# Antibody replacements at the interface with an Aip3p/Bud6 domain protein

The target is an Aip3p/Bud6 N-terminal domain-containing protein from Agaricales.

Target sequence: MYAQNPRTSASSSSSSSNHSAQWGKQNSPSDVSAAVHRLLLSTKQLQESLRLWSTGQLTETEVSDVYVTVGTDFNNVIRAFAYHRIDLTDIHSIPQDLRAVLEQCLSEDPSPEALATYMPGVRQVLFKLLKGLQTREAAWKAVKGTMMS

Starting antibody Fv, numbered sequentially along each chain: VH: EVQLVESGGGLVQPGGSLRLSCAASGFTFSEYEMNWVRQAPGKGLEWVGEIRNKANNYTTHYAESVKGRFTISRDDSKNSLYLQMNSLKTEDTAVYYCARSIFYIGLDGGEFYSMDPWGQGTTVTVSS VL: DIVMTQTPLSLSVTPGQPASISCKSSQSVEFFEGIDLLNWVLQKPGQSPQRLIYEASKRASGVPDRFSGSGSGTDFTLKISRVEAEDVGVYYCMQDNFSYTFGQGTKLEIK

Modelled complex:
């Protein structure tokens, strides 16, 4: 697999360049809620793209493009939380962990058997992501309530 | 078929201890969170606690009413969930259920599945 | 902790008539302002609980379409459009955003 490292999020950084959010209203494109749900959507799309790859309907390159989108969305989530001083250090490895499993899966010929072998590993990485976000929800709601005052 | 079967219930005196088991089958046990929920006679459902999966280091969380007295553990090699109950009180009398949960959007259909399925329950009676 | 408050606690319904159960949470159960992590669970007499509704409005597999869930944030409703004899039992709302908390239950009976 030749999916790019999501460290270069320049193609999507325009959505996170809203510098005035310090004085602005919550709900801008750098909004934590918007960033989280965009990431959840792209992780669903990644799982779907792997399923389509396993049946020959998508190429490895097309799956890798979805992985890059996940990486971009993940970086946007990290930035959105960081703007509000909320640390996500325990899940910073998610893009790398996901890439490792995907590279193993996509090194196989496409098949339902390859999917069944590697999808559990993908799900475990995504489960860790979701739980990391969940543990920060109370902190974010507290920050949001302060901003709305 | 996904199944959960609780066992180990019985009669115990206040201050005593009891260990419940939940045998799981039909799914990859190590991927899921597991829960204990209890129901006192004639009362509603009360969450007792959870244990997270292997990927989240088997971290546990407990309801305040049982914290410090109950310990949840699991053995993924045996597809088994356990509840160690110490310093039992009469108000711990209940049917104890185990329940599987998965808390992620997009797995195998794009939906959260919280507490599905439930076991049949095992009865604990704490009485003098 | 989040408190889940159900009303009514008991409901007696003529077969074929509708039923409605309210659940209110002491704080929002939305996951990052998008998904309401609110479930409805039914415990039929002598049986273990079973899930009816998840994400506030989605029916679990095998649940008849006469059951519907609605609401968001802190206020939720379960409706049964036409109650049948098999619907007898105790209905619980449950939130799963901050660990798990159940409402008190609503006992549905046929009169």
């Amino acid at each position: 697999m030749y999916a790019q490292n999501p460290r270069t999020s320049a193609s999507s950084s325009s959505s996170s360049s809203n510098h005035s959010a310090q004085w602005g209203k919550q709900n801008s494109p750098s909004d934590v809620s918007a960033a989280v749900h965009r990431l959840l959507l792209s992780t669903k799309q990644l799982q779907e793209s792997l399923r389509l790859w396993s049946t020959g309907q998508l190429t490895e390159t097309e799956v890798s493009d979805v992985y890059v989108t996940v990486g971009t969305d993940f970086n946007n989530v990290i930035r959105a939380f960081a703007y509000h001083r909320i640390d996500l250090t325990d899940i910073h490895s998610i893009p790398q962990d996901l890439r490792a499993v995907l590279e193993q899966c996509l090194s196989e010929d496409p098949s339902p058997e390859a999917l069944a072998t590697y999808m559990p590993g993908v799900r475990q990485v995504l489960f860790k992501l979701l739980k990391g976000l969940q543990t920060r929800e109370a902190a974010w709601k507290a920050v949001k309530g302060t901003m709305m005052s | 078929e996904v199944q959960l079967v609780e066992s180990g219930g019985g009669l115990v005196q206040p201050g005593g201890s009891l260990r419940l088991s939940c045998a799981a089958s039909g799914f990859t046990f190590s991927e899921y969170e597991m829960n204990w929920v209890r129901q006192a006679p004639g009362k509603g459902l009360e969450w007792v606690g959870e244990i997270r999966n292997k990927a989240n280091n088997y971290t546990t969380h407990y309801a305040e009413s049982v914290k410090g007295r109950f310990t949840i553990s699991r053995d993924d090699s045996k597809n088994s969930l356990y509840l160690q109950m110490n310093s039992l009180k009469t108000e711990d009398t209940a049917v104890y259920y185990c329940a599987r949960s998965i808390f992620y959007i997009g797995l195998d259909g794009g939906e959260f599945y919280s507490m599905d399925p439930w076991g049949q329950g095992t009865t604990v009676t704490v009485s003098s | 902790d989040i408190v889940m408050t159900q009303t009514p606690l008991s409901l007696s319904v003529t077969p074929g008539q509708p039923a409605s159960i309210s659940c209110k949470s002491s704080q929002s159960v939305e996951f990052f302002e998008g998904i309401d992590l609110l479930n409805w669970v039914l415990q039929k007499p002598g049986q273990s609980p079973q899930r009816l509704i998840y994400e506030a409005s989605k029916r679990a597999s095998g649940v008849p379409d006469r059951f519907s869930g609605s609401g968001s944030g802190t206020d939720f409703t379960l409706k049964i459009s036409r109650v049948e004899a098999e619907d007898v039992g105790v209905y619980y709302c449950m939130q799963d955003n901050f660990s798990y908390t159940f409402g008190q239950g609503t006992k549905l009976e046929i009169k």

All structures and binding effects here are computed with a model, not measured.

## The light loops and their heavy-chain neighbours

The first design makes the replacement light I35L in CDR-L1, which is predicted to diminish binding. The isoleucine rests against target H37, while the leucine variant has no reliable pose. Since the two residues are the same size, the position of the branch may matter. The start remains the working design.

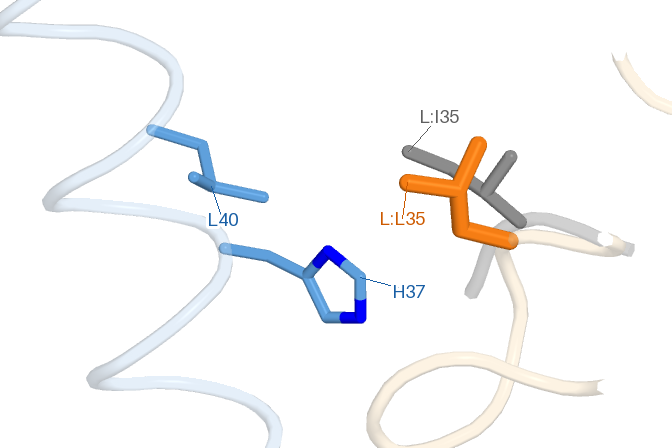
Light I35L beside target H37 and L40, with the old side chain gray, the new one orange and target residues blue. Each close-up shows one of several predicted models, with close polar atoms joined by dashes; only those that persist from model to model count as bonds in the text.

With heavy L107I, heavy D108K and light F32L, the antibody is expected to be a much weaker binder. Heavy L107 only grazes the target and heavy D108 has no steady contact. Light F32, however, nestles among target V32, V36, F81, L133, E137 and W140. Leucine may underfill that largely hydrophobic pocket, but the variant cannot be placed confidently and any of the replacements could contribute.

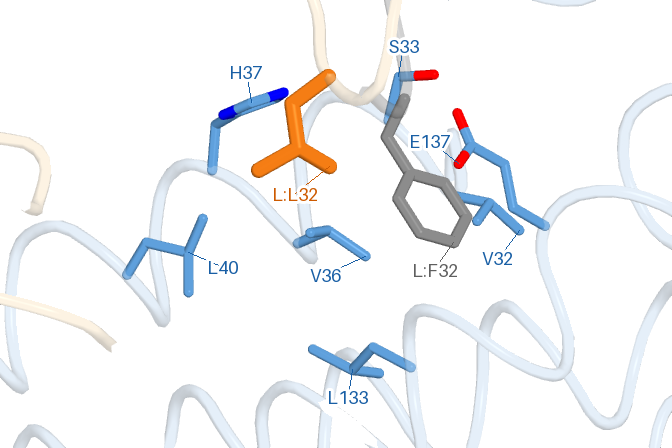
Light F32L laid onto the earlier pose, near target V32, V36, L133 and E137.

Combining heavy E33N, heavy Y104V and light F31R is predicted to diminish binding sharply. In the working design, heavy E33 lies against target F127, heavy Y104 brushes target L130, and light F31 packs against target L40 and Q134. Arginine would bring charge to a partly nonpolar surface, a plausible cost, though no dependable pose is available to check it.

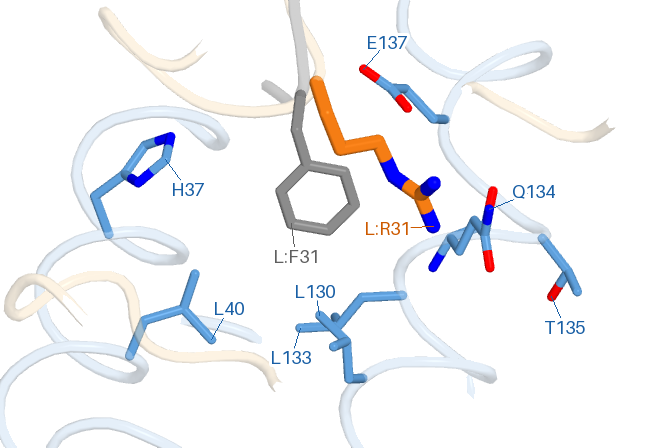
Light F31R laid onto the earlier pose, near target H37, L40 and Q134.

Light N97G, alone in CDR-L3, is expected to give a much weaker binder. The asparagine hydrogen-bonds to target E137, and its backbone bonds to target Q134. The variant's pose is uncertain, but glycine cannot make the side-chain bond and may also loosen the loop. None of these replacements is carried forward.

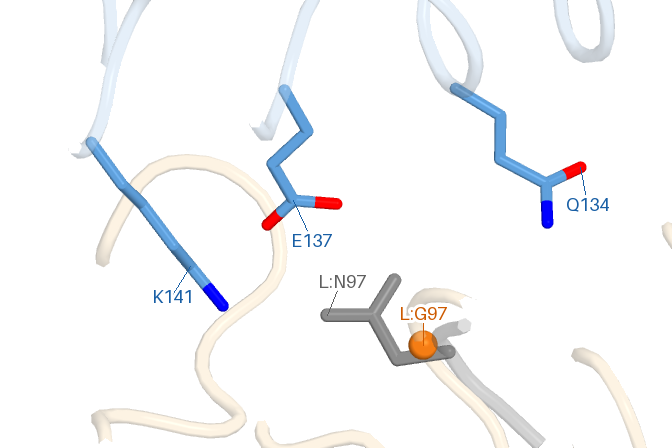
Light N97G with target Q134, E137 and K141.

## The heavy loops around target F127

Heavy N53S with heavy Y113W is predicted to boost binding greatly. In CDR-H3, heavy Y113 has no steady contact, whereas the tryptophan packs against target F127, L130, K131 and Q134. The pose shifts, and heavy F112 also reaches target L40. In CDR-H2, the serine gives up the asparagine's bond to target Q124 and its contact with target F127.

The larger indole ring probably helps by spanning neighbouring turns of the target helix, although neither replacement is tested alone. Both enter the working design.

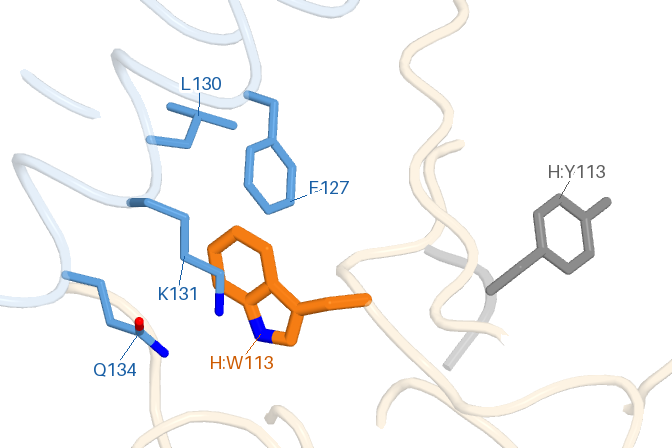
Heavy Y113W with target F127, L130, K131 and Q134, the old binder laid onto the new pose.

The design carrying heavy E33K, heavy F103Y and light V29E is expected to be a far weaker binder. Heavy F103 sits on target L126, F127 and L130, where an added hydroxyl may lack a partner. Heavy E33K reverses a charge beside target F127, on a helix rich in basic residues. Light V29 has no steady target contact. With no trustworthy pose for the combination, the cause stays open.

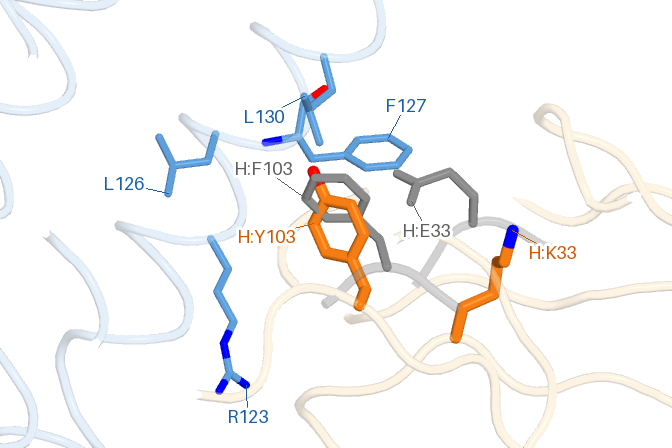
Heavy F103Y and heavy E33K near target R123, L126, F127 and L130.

Pairing heavy N56W with light F98D is predicted to diminish binding substantially. The tryptophan keeps the asparagine's contact with target F127 and adds target K128 and K131, while the aspartate loses the phenylalanine's faint contacts with target Q134, E137 and K141. Elsewhere, heavy W113 leaves target F127 and light E33 leaves target W140. The new packing may come at the expense of better existing contacts. Neither this design nor the previous one is kept.

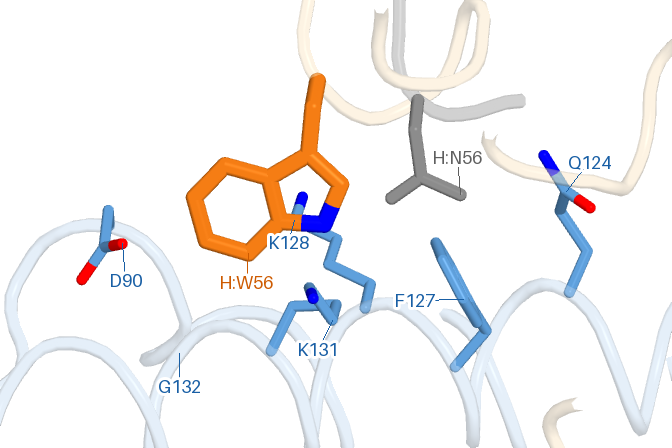
Heavy N56W near target Q124, F127, K128 and K131.

Heavy R52Y, heavy S101V and heavy G110S together are expected to make a stronger binder. The arginine in CDR-H2 holds a positive charge close to target K131. Tyrosine keeps that packing without the repulsion and adds target F127. Neither heavy V101 nor heavy S110 contacts the target steadily, so the tyrosine is the likeliest contributor, though it is not isolated.

Heavy E31, S53 and N56 also gain hydrogen bonds to target Q124, while heavy N56 loses target F127 and light I35 loses target H37. This becomes the working design.

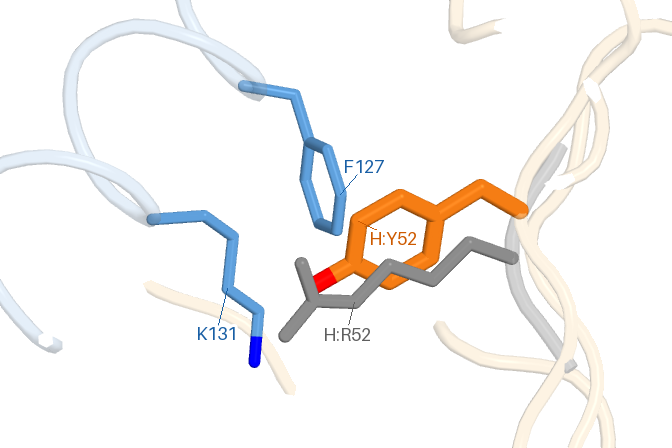
Heavy R52Y beside target F127 and K131.

## The polar contacts around target Q124

A design with heavy E31W, heavy E111Y and light Y100D is expected to be a much weaker binder. Heavy W31 preserves the glutamate's packing on target P120 and its backbone bond to target Q124. Heavy E111Y trades a salt bridge with target K44 for packing on target L40, and light Y100D loses a glancing contact with target K131. Bonds from heavy S53 and N56 to target Q124 disappear, as does the one from heavy I105 to target Q47. The added aromatic surface apparently fails to repay these polar losses.

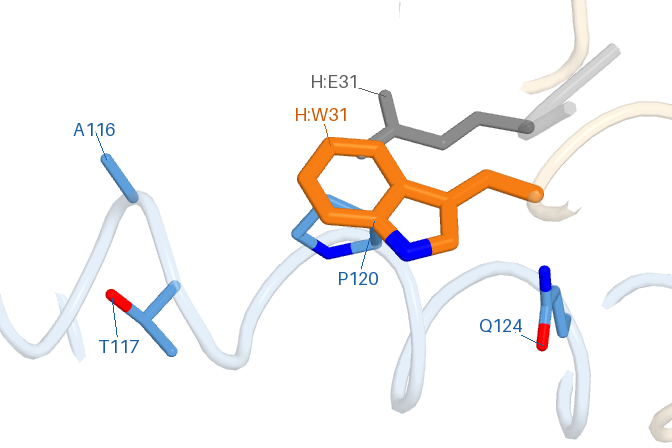
Heavy E31W near target P120 and Q124.

On its own, heavy E33D in CDR-H1 is predicted to diminish binding sharply. Aspartate still touches target F127 and forms a salt bridge with target K131, but it loses the glutamate's hydrogen bond to target Q124. Heavy E31 and S53 lose their bonds to that glutamine too, and heavy Y52 comes off target F127. The charge is unchanged, so side-chain reach seems to hold this network together. The working design keeps its glutamate.

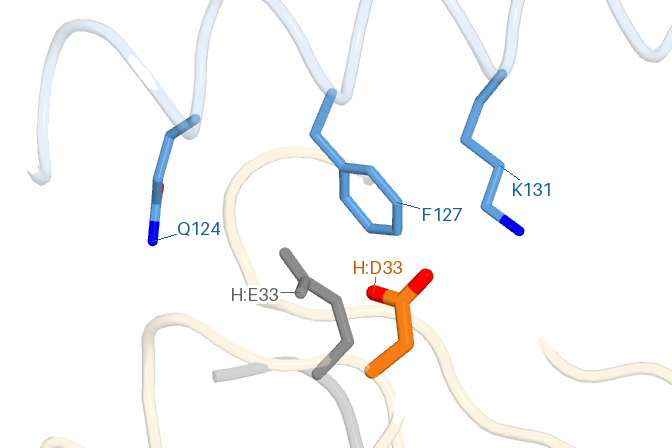
Heavy E33D with target Q124, F127 and K131.

## The pocket under CDR-L1 and the surface under CDR-H3

Heavy F112V, light E30D and light F32R yield what is expected to be a far weaker binder. Heavy F112 covers target L40 and L130, and light E30 only skims target E137 and K141. No convincing pose emerges, but valine offers less packing surface, and arginine would put a charge into the hydrophobic pocket that light F32 fills.

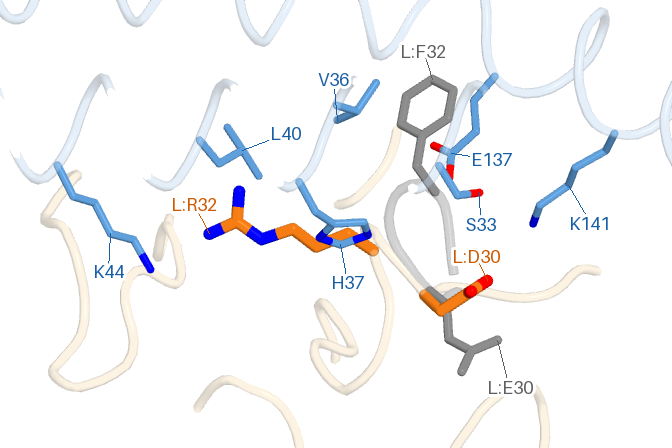
Light F32R and light E30D laid onto the earlier pose, near target V36, H37, E137 and K141.

The combination of heavy L107A, heavy F112W and light F32M is predicted to diminish binding greatly. Alanine trims a side chain that leans on target E48, tryptophan adds bulk over target L40 and L130, and methionine replaces the flat ring in the pocket with a flexible chain. The new contacts cannot be assigned reliably, but staying hydrophobic at these positions does not appear to be enough.

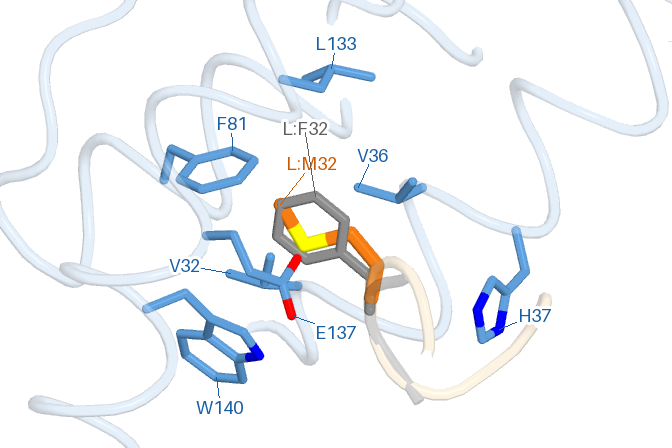
Light F32M among target V32, V36, F81, L133 and W140.

With heavy E33F, heavy I105L and light F32Y, a much weaker binder is expected. Heavy F33 cannot make the glutamate's bond to target Q124. Heavy I105L reshapes a side chain lying against target K44, L126 and L130, and light F32Y adds a hydroxyl that the pocket may not accommodate. The pose is again unresolved, so these remain inferences, and the working design is unchanged.

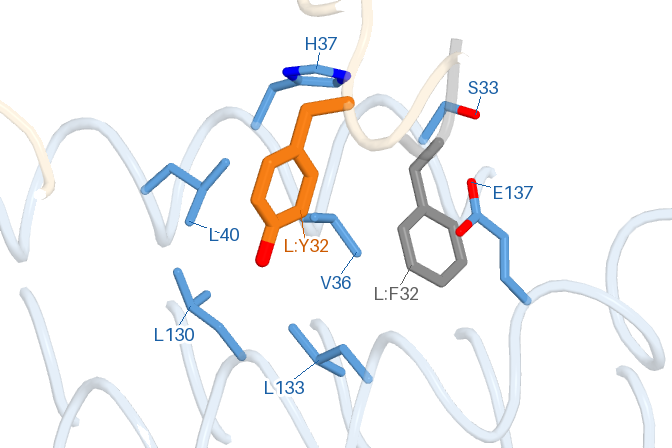
Light F32Y laid onto the earlier pose, near target V36, H37, L133 and E137.

## The light loops along target Q134 to K144

Light D96S in CDR-L3 is predicted to boost binding. Both residues make the same backbone hydrogen bond to target Q134, so the local contacts do not explain the gain. Farther away, heavy G106 and S110 gain bonds to target K44, and light I35 returns to target H37. Removing the charge may let the loops settle differently. The serine joins the working design.

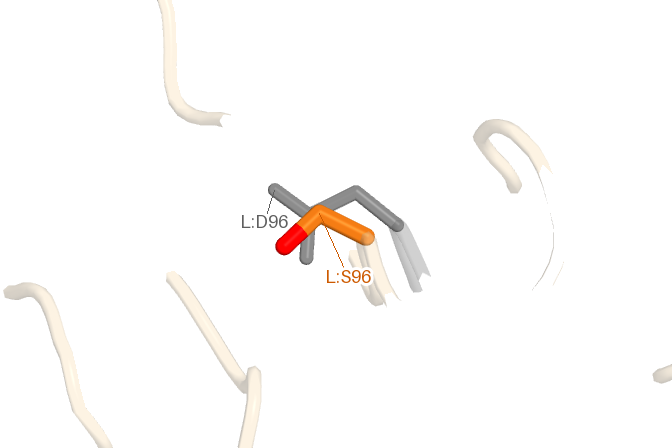
Light D96S, with no target residue close enough to be drawn.

Light E33L in CDR-L1 is expected to produce a far weaker binder. The glutamate hydrogen-bonds to target S33, lies against target W140 and forms a salt bridge with target K144. With leucine, the antibody adopts a different pose in which this residue meets target F127. The polar contacts probably help fix the loop's position, and the glutamate stays.

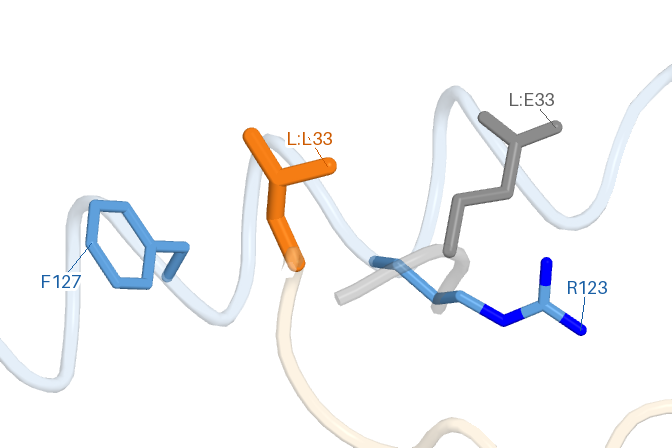
Light E33L with target R123 and F127, the old binder laid onto the new pose.

Light F98N is predicted to leave binding about the same. The phenylalanine rests on target E137, whereas asparagine only brushes target Q134. The bond from heavy S110 to target K44 and the contact of light I35 with target H37 also disappear, which suggests that neither is decisive. The replacement is not carried forward.

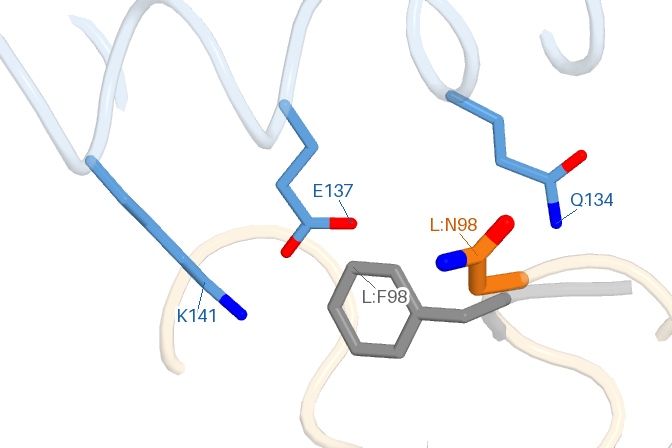
Light F98N near target Q134, E137 and K141.

## The whole interface

The best design carries heavy R52Y, N53S, S101V, G110S and Y113W, plus light D96S. It has a confidently modelled interface and is expected to be a much stronger binder than the start.

Its sequence: VH: EVQLVESGGGLVQPGGSLRLSCAASGFTFSEYEMNWVRQAPGKGLEWVGEIYSKANNYTTHYAESVKGRFTISRDDSKNSLYLQMNSLKTEDTAVYYCARVIFYIGLDGSEFWSMDPWGQGTTVTVSS VL: DIVMTQTPLSLSVTPGQPASISCKSSQSVEFFEGIDLLNWVLQKPGQSPQRLIYEASKRASGVPDRFSGSGSGTDFTLKISRVEAEDVGVYYCMQSNFSYTFGQGTKLEIK

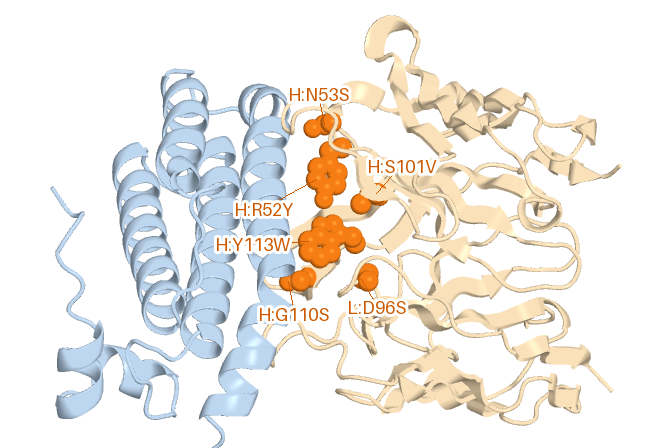
The whole final complex, with the target pale blue, the binder pale orange and side chains that differ from the start as orange spheres.

The predictions favor aromatic coverage of target F127, L130 and K131 by heavy Y52, F103 and W113, with hydrophobic heavy I105 and F112 alongside. They also favor keeping phenylalanine at light 31 and 32, the latter in the pocket lined by target V32, V36, F81, L133 and W140. All of these preferences come from combined replacements, so individual contributions are uncertain.

Single replacements give clearer evidence. The predictions favor glutamate at heavy 33 to reach target Q124 and, in the best design, target R123. On the light chain they favor E33 for target S33 and K144, N97 for target E137, isoleucine over leucine at 35 and serine over aspartate at 96, while light 98 tolerates asparagine. They argue against shortening or removing the polar anchors at heavy 33, light 33 and light 97, and more tentatively against positive charge beside target K131 or bulk that displaces existing contacts.